Designing a helical binder for DNA polymerase III subunit psi

A tryptophan juts from a helix of the Shewanella DNA polymerase III subunit psi, offering a binder both a broad ring and a hydrogen-bond donor. Here an 84-residue minibinder sits against that site, and each mutant is built from the running best and compared with it. All structures and changes in binding come from computation, with nothing measured at the bench.

Target: MNSYLHAMGITEWQPKSAQITEGLWLLSDNSAEVSLEHPLVQEVLKLLDVDSRDCQIASSDTAAKIASANVLWDMRAQAQTGRLRSQPLPMLCQSAQGKRDLWQQIWQLQVQQQQ

Starting binder: MKKKKMKKRRKLMKSQYKEAKKLLKLLKKYKSEEAKQAISFIEFFIADYKWAKTVDDPDELARISDDFAEFFADVSAFAKRVLQ

This is the structural model for those sequences.
């Protein structure tokens, strides 16, 4: 315990950017909406040559801690990070435009992988 | 009623899936970058079918089958343009 910080009235400092920097992550506002067994999720991973065993799903406070470089697919309503970004999976599944937009991102990554 | 409409919608989605698989086989004969792109697009569409065919709720199926037909139209148009 750092007694000098408490004596000066300073609250224990924690970095705002304490981040998770390992693994590949799928982000969701509600983790119950996303499953690694979902056929569309499986195909996205297959097209990117990613093993589902290397992936994890995060939501809420955990999602906020994940470094942008480790976000494979951001499926939150205000998705702003990740190699792939889409609307939430239930909405994506009912949106031809959303699926086209997601596939275009996948194709760009597939082109990069060929280089 | 709803059961009849669901059966009709599933039958349509299956026919679109079968056509997509036919286009996929044709595209795989080509090595162009446009063919590779179309193959990737069709494979994504086929995965959408694998999930869409499991939907049991009539109202949800109605929305999904309409979106699936729109998605199929995009995928098939792209594939056919590449095959010309």
């Amino acid at each position: 315990m750092n007694s000098y910080l408490h004596a000066m009235g300073i609250t224990e400092w924690q970095p705002k950017s304490a981040q998770i920097t390992e693994g590949l992550w799928l982000l969701s506002d509600n983790s119950a909406e996303v499953s690694l067994e979902h056929p569309l999720v499986q195909e996205v991973l297959k097209l990117l040559d990613v093993d589902s065993r290397d992936c994890q799903i995060a939501s809420s406070d955990t999602a906020a801690k994940i470094a942008s470089a480790n976000v494979l697919w951001d499926m939150r309503a205000q998705a702003q990070t990740g190699r792939l970004r889409s609307q939430p999976l239930p909405m994506l599944c009912q949106s031809a435009q959303g699926k086209r937009d997601l596939w275009q991102q996948i194709w760009q990554l597939q082109v990069q992988q060929q280089q | 009623m709803k059961k009849k409409k669901m059966k009709k919608r599933r039958k349509l989605m299956k026919s679109q899936y079968k056509e997509a698989k036919k286009l996929l086989k044709l595209l795989k004969k080509y090595k162009s970058e446009e063919a590779k792109q179309a193959i990737s697009f069709i494979e994504f569409f086929i995965a959408d079918y694998k999930w869409a065919k499991t939907v049991d709720d009539p109202d949800e199926l109605a929305r999904i089958s309409d979106d699936f037909a729109e998605f199929f139209a995009d995928v098939s148009a792209f594939a056919k343009r590449v095959l010309q």

The tryptophan is the target's W103. At the start, the binder's second helix surrounds it with Q37, S40, F41 and F44, then runs on to place W51 against target H38, P39 and C93. The binder's third helix follows the target from Q94 to the positively charged K99 and R100. Every mutation is in the binder.

1. What happens when F41V and F71H replace two phenylalanines? The predicted effect is negative. Valine still touches target W103, while histidine keeps target K99 but lets go of R100. Binder S40 also loses its hydrogen bond to target Q110. Less hydrophobic bulk may loosen the interface, though the two mutations cannot be judged apart.

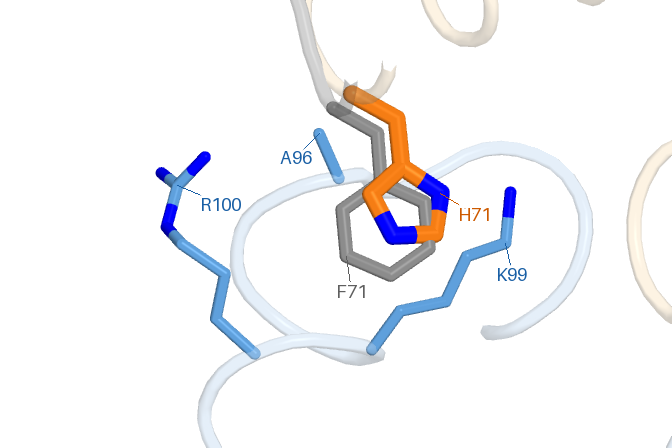
F71H beside target A96, K99 and R100, with the old side chain gray, the new one orange and the target's residues blue. These views use one predicted model apiece and draw its polar contacts as dashes; only those that persist from model to model count as bonds in the text.

2. How does Q37W fare? It comes out behind in the prediction. Glutamine lies against both target tryptophans, W103 and W107, whereas the new ring reaches only W107. Binder F44 also slips from target L47 and I106 toward V44, suggesting that the bulky ring disturbs how the helix sits.

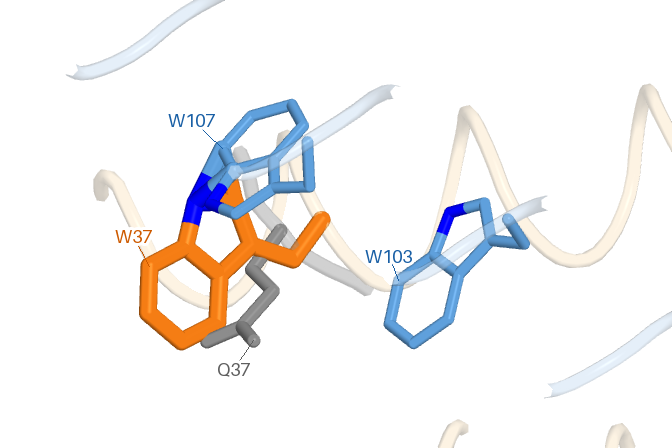
Q37W with target W103 and W107.

3. What does reversing a charge with E43K do? It brings a predicted gain and becomes the running best. The binder's glutamate sits near a target glutamate, coincidentally also E43. Lysine removes that likely repulsion and rests against target L47, while binder F44 adds a contact with target V44.

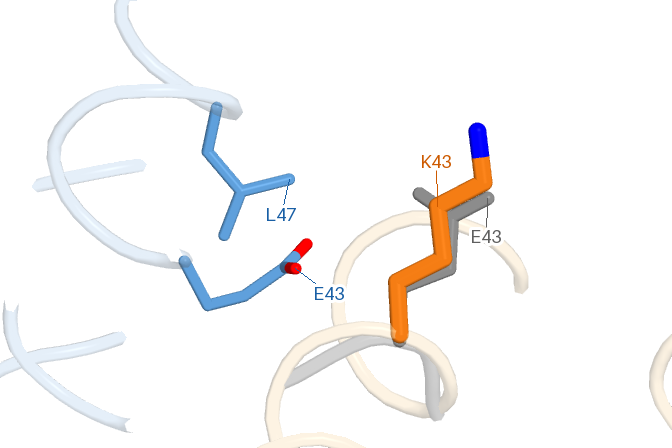
The binder's E43K near target E43 and L47.

4. What follows from pairing F41R with D74E? The result is a large predicted loss. Arginine still meets target W103, and glutamate preserves the salt bridge to target R100, but binder D67 loses its hydrogen bond to the backbone of target S95. A charge at hydrophobic position 41 may be costly, although D74E could contribute.

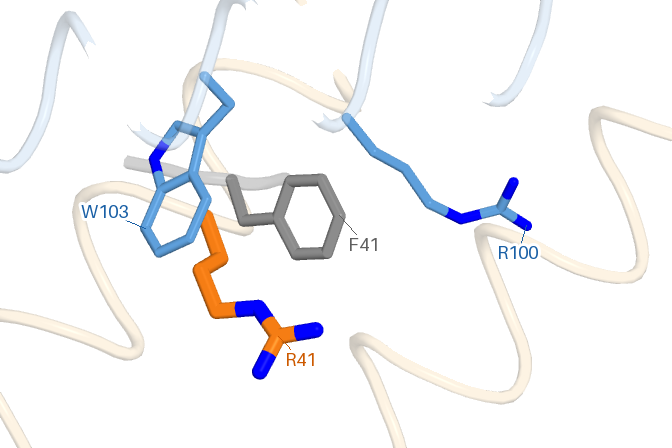
F41R next to target R100 and W103.

5. And F41V together with F71M? This mutant falls far behind in the prediction. Valine stays on target W103, and methionine touches target A96 as well as K99. Binder D67 again loses its bond to target S95, so the two rings may help position their neighbors.

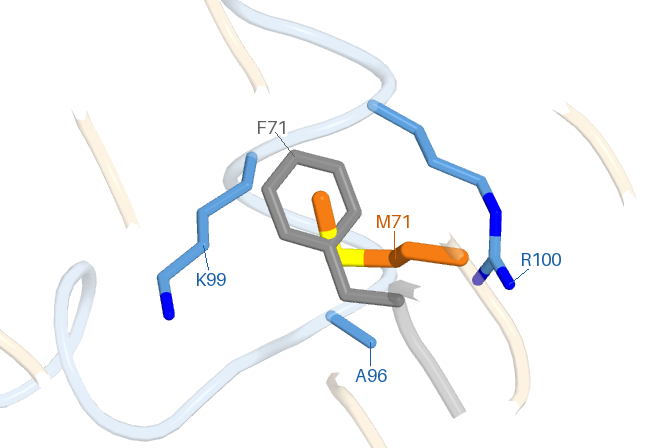
F71M alongside target A96, K99 and R100.

6. Does exchanging aromatic rings with W51Y matter? Predicted binding is essentially unchanged, and the running best stays. Tyrosine covers target H38, P39 and C93 just as tryptophan does, and binder R63 gains a hydrogen bond to target Q94. Either ring appears to suit this patch.

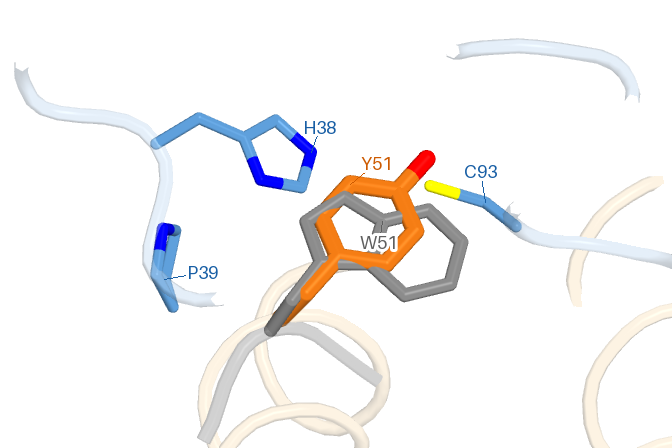
W51Y with target H38, P39 and C93.

7. How do S40A and F71M work together? Their predicted effect is strongly negative. In the running best, the serine hydrogen-bonds to target W103 and Q110, and the phenylalanine leans on target K99. Alanine lacks the hydroxyl for those bonds, a plausible cost, but the mutant cannot be placed reliably enough to read its contacts.

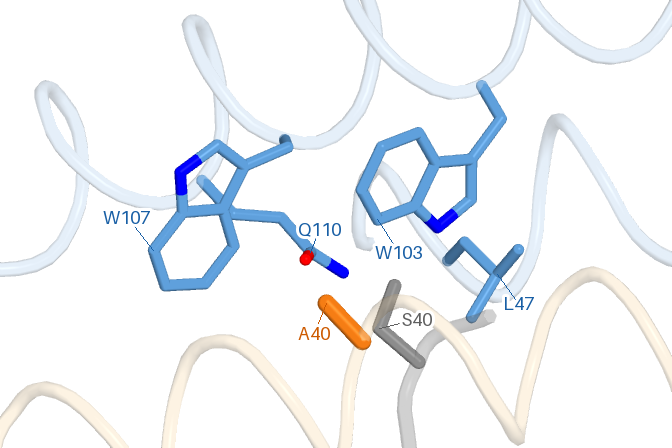
S40A among target L47, W103, W107 and Q110.

8. What about F78V, in the binder's third helix? The prediction puts it far behind. Neither side chain holds a consistent contact with the target here, so the contacts do not explain the result.

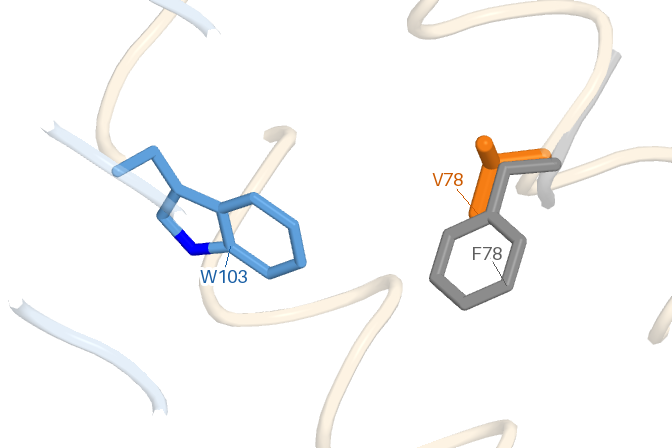
F78V shown with target W103.

9. Where do E33K and D67Y lead? They produce a large predicted loss. Lysine settles on target W107, which glutamate only grazes. Tyrosine trades aspartate's bonds to the backbone of target S95 and A96, and its salt bridge to K99, for hydrogen bonds to target C93 and K99. The ring may be too bulky for this corner, but its effect is not isolated.

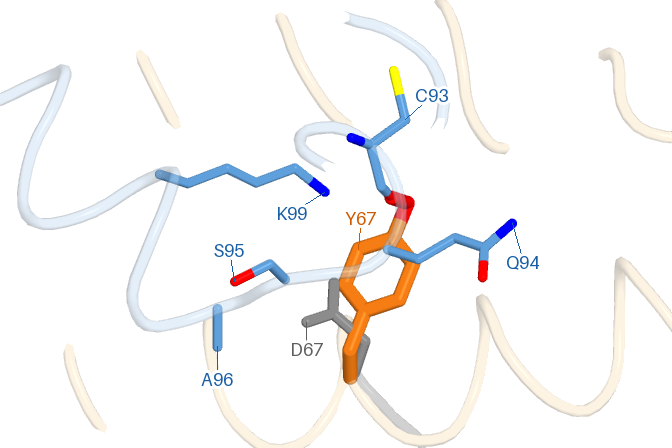
D67Y beside target C93, Q94, S95, A96 and K99.

10. What comes of D67G with F78R? Again the predicted effect is strongly negative. Arginine reaches target W103, but glycine gives up aspartate's polar bonds and merely brushes target Q94 and A96. Glycine can weaken a helix, and arginine may be a poor substitute for a hydrophobic ring.

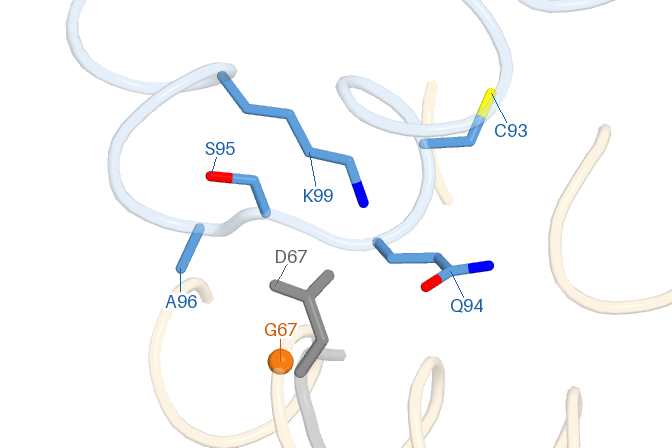
D67G facing target C93 through A96 and K99.

11. What if W51Y is joined by V82A? The pair comes out ahead in the prediction, and both enter the running best. Tyrosine keeps target H38, P39 and C93, and binder R63 bonds to target Q94, as with W51Y alone. That points to V82A or the combination, yet neither residue at 82 steadily touches the target, leaving the cause unclear.

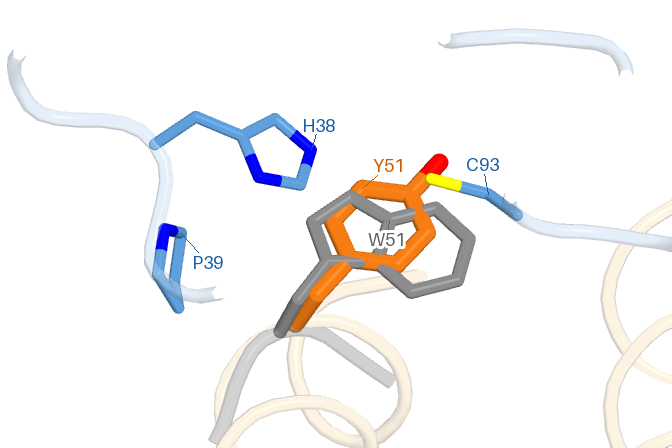
W51Y against target H38, P39 and C93.

12. How does the binder respond to E70L and F71Y? It takes a predicted loss. Leucine hardly reaches target A96, where glutamate rests, while tyrosine retains target A96 and K99. Farther off, binder K43 and F44 both leave target L47, hinting at a shift across the interface.

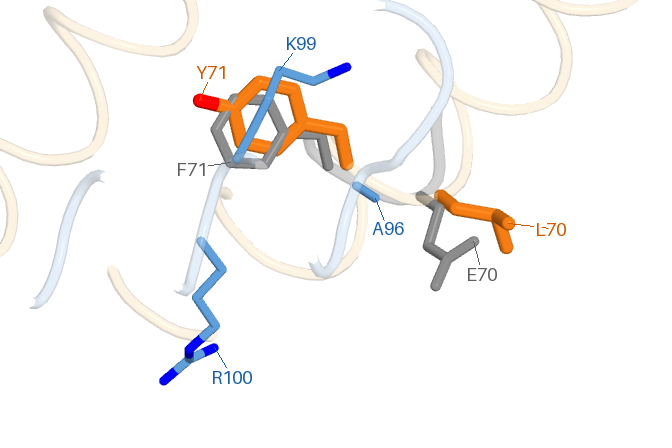
F71Y and E70L near target A96, K99 and R100.

13. What do the conservative swaps Q37N and K43R do? They land far behind in the prediction. Asparagine keeps both target tryptophans, and arginine adds a salt bridge to target E43. However, binder S40 loses packing against target W103, and binder F44 against target L47, which may outweigh the new charge pair.

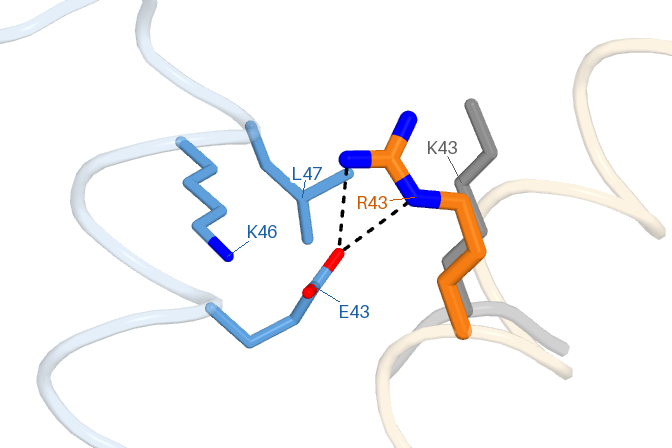
K43R with target E43, K46 and L47.

14. What is the effect of E60K plus D67S? The predicted effect is positive, and the running best takes both. Position 60 only skims target Q94 before and after. Serine gives up aspartate's backbone bonds and salt bridge but stays on target Q94, while binder I64 gains target C93. A smaller side chain may let the helix settle better, though the charge reversal could also matter.

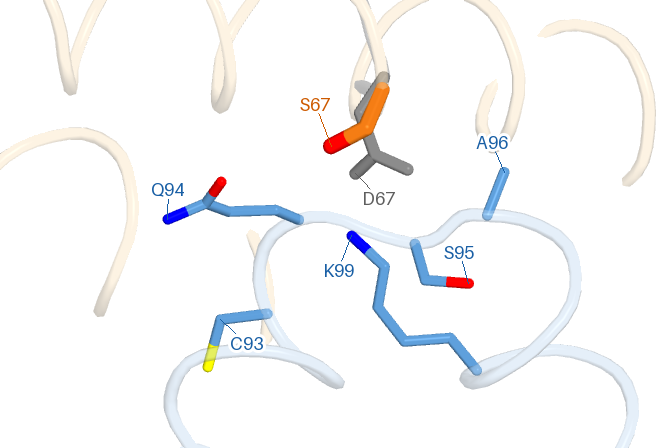
D67S next to target C93 through A96 and K99.

15. How do E33Q and F78A compare with the running best? They draw about level in the prediction and are not kept. Glutamine stays on target W107 and adds a hydrogen bond to Q114, while alanine drops the contact binder F78 now makes with target W103. The effects may cancel, or both may be small.

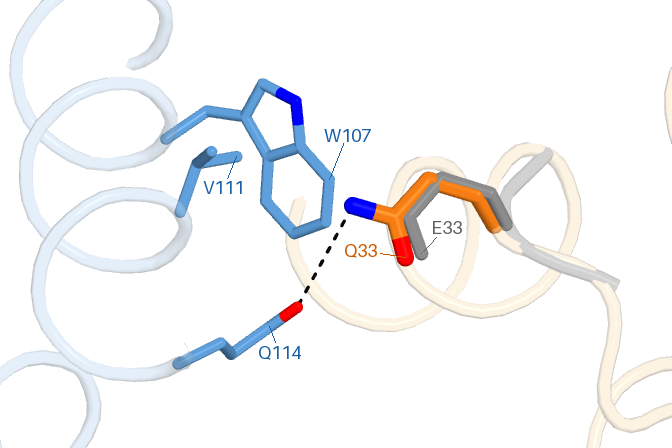
E33Q beside target W107, V111 and Q114.

16. What happens with E33D and F71Y? A large predicted loss follows. The shorter aspartate leaves target W107, while tyrosine keeps target A96 and K99. As in the earlier F71Y mutant, binder K43 and F44 lose target L47, which casts suspicion on the added hydroxyl without isolating it.

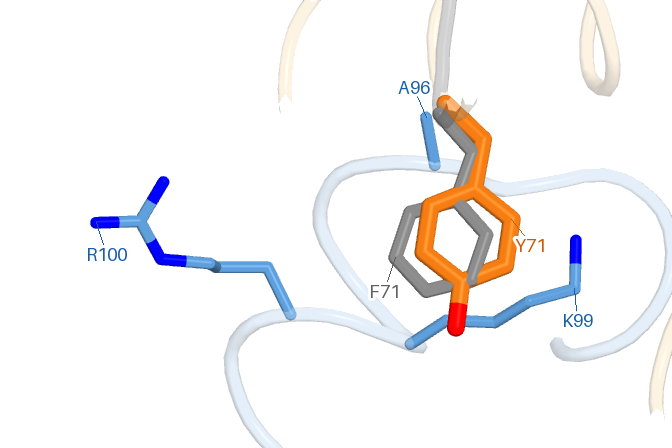
F71Y with target A96, K99 and R100.

17. What about E33R alongside F41L? The prediction scarcely moves, so neither is carried forward. Arginine lies on target W107 as glutamate does. Leucine holds target W103 but releases R100, which binder E70 and F71 pick up, perhaps in compensation.

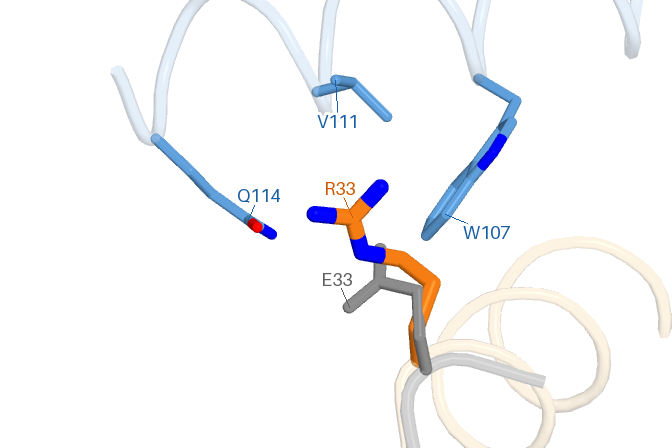
E33R near target W107, V111 and Q114.

18. How does F71L fare? It is roughly a tie in the prediction, and the running best stands. Leucine keeps target K99 and exchanges A96 for R100. A hydrophobic side chain of suitable shape seems able to cover the carbon stems of these charged residues without being aromatic.

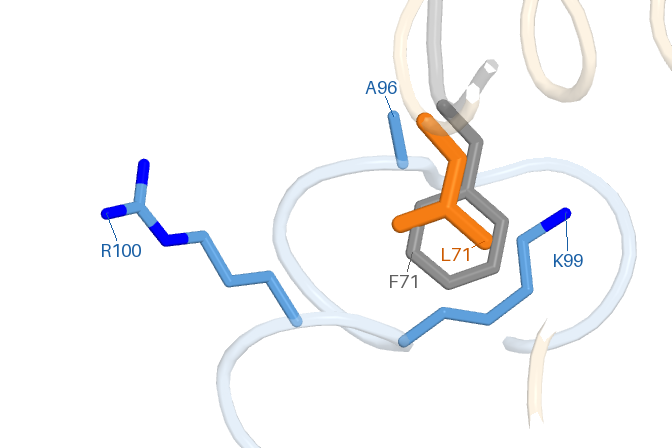
F71L beside target A96, K99 and R100.

The best design overall is mutant 14, which carries E43K, W51Y, E60K, D67S and V82A. It finishes far ahead of the start in the prediction, with a confidently modelled interface.

Final binder: MKKKKMKKRRKLMKSQYKEAKKLLKLLKKYKSEEAKQAISFIKFFIADYKYAKTVDDPDKLARISDSFAEFFADVSAFAKRALQ

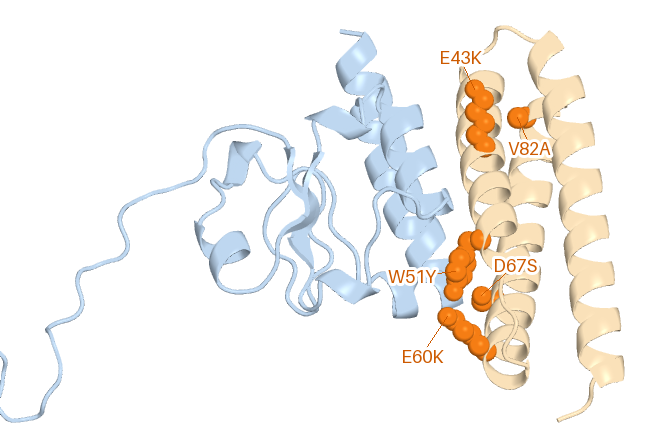
The whole final complex, with the target pale blue, the binder pale orange and side chains that differ from the start as orange spheres.

The predictions favor a binder that fits closely around target W103. Binder F44, never mutated, spans the hydrophobic patch formed by that ring and target L40, V44, L47, L102 and I106. Around it, the favored binder has a small hydrogen-bonding serine at 40, glutamine at 37, and phenylalanine or leucine at 41. A long side chain at binder position 33 reaches target W107. The clearest single lesson is lysine in place of glutamate at binder position 43, near the target's own E43.

Elsewhere, the predictions favor tryptophan or tyrosine at binder position 51 and phenylalanine or leucine at 71, with binder D48 and D74 pairing with target K99 and R100. Serine at binder position 67 does well in the company of E60K.

They disfavor Q37W and F78V, each tested alone, although F78A is tolerated in a later pair. Caution also applies to valine or arginine at binder position 41, glycine or tyrosine at 67, and histidine, methionine or tyrosine at 71, all seen only in double mutants. On this target, an added salt bridge does not ensure a predicted gain, especially when packing around W103 and L47 is lost along the way.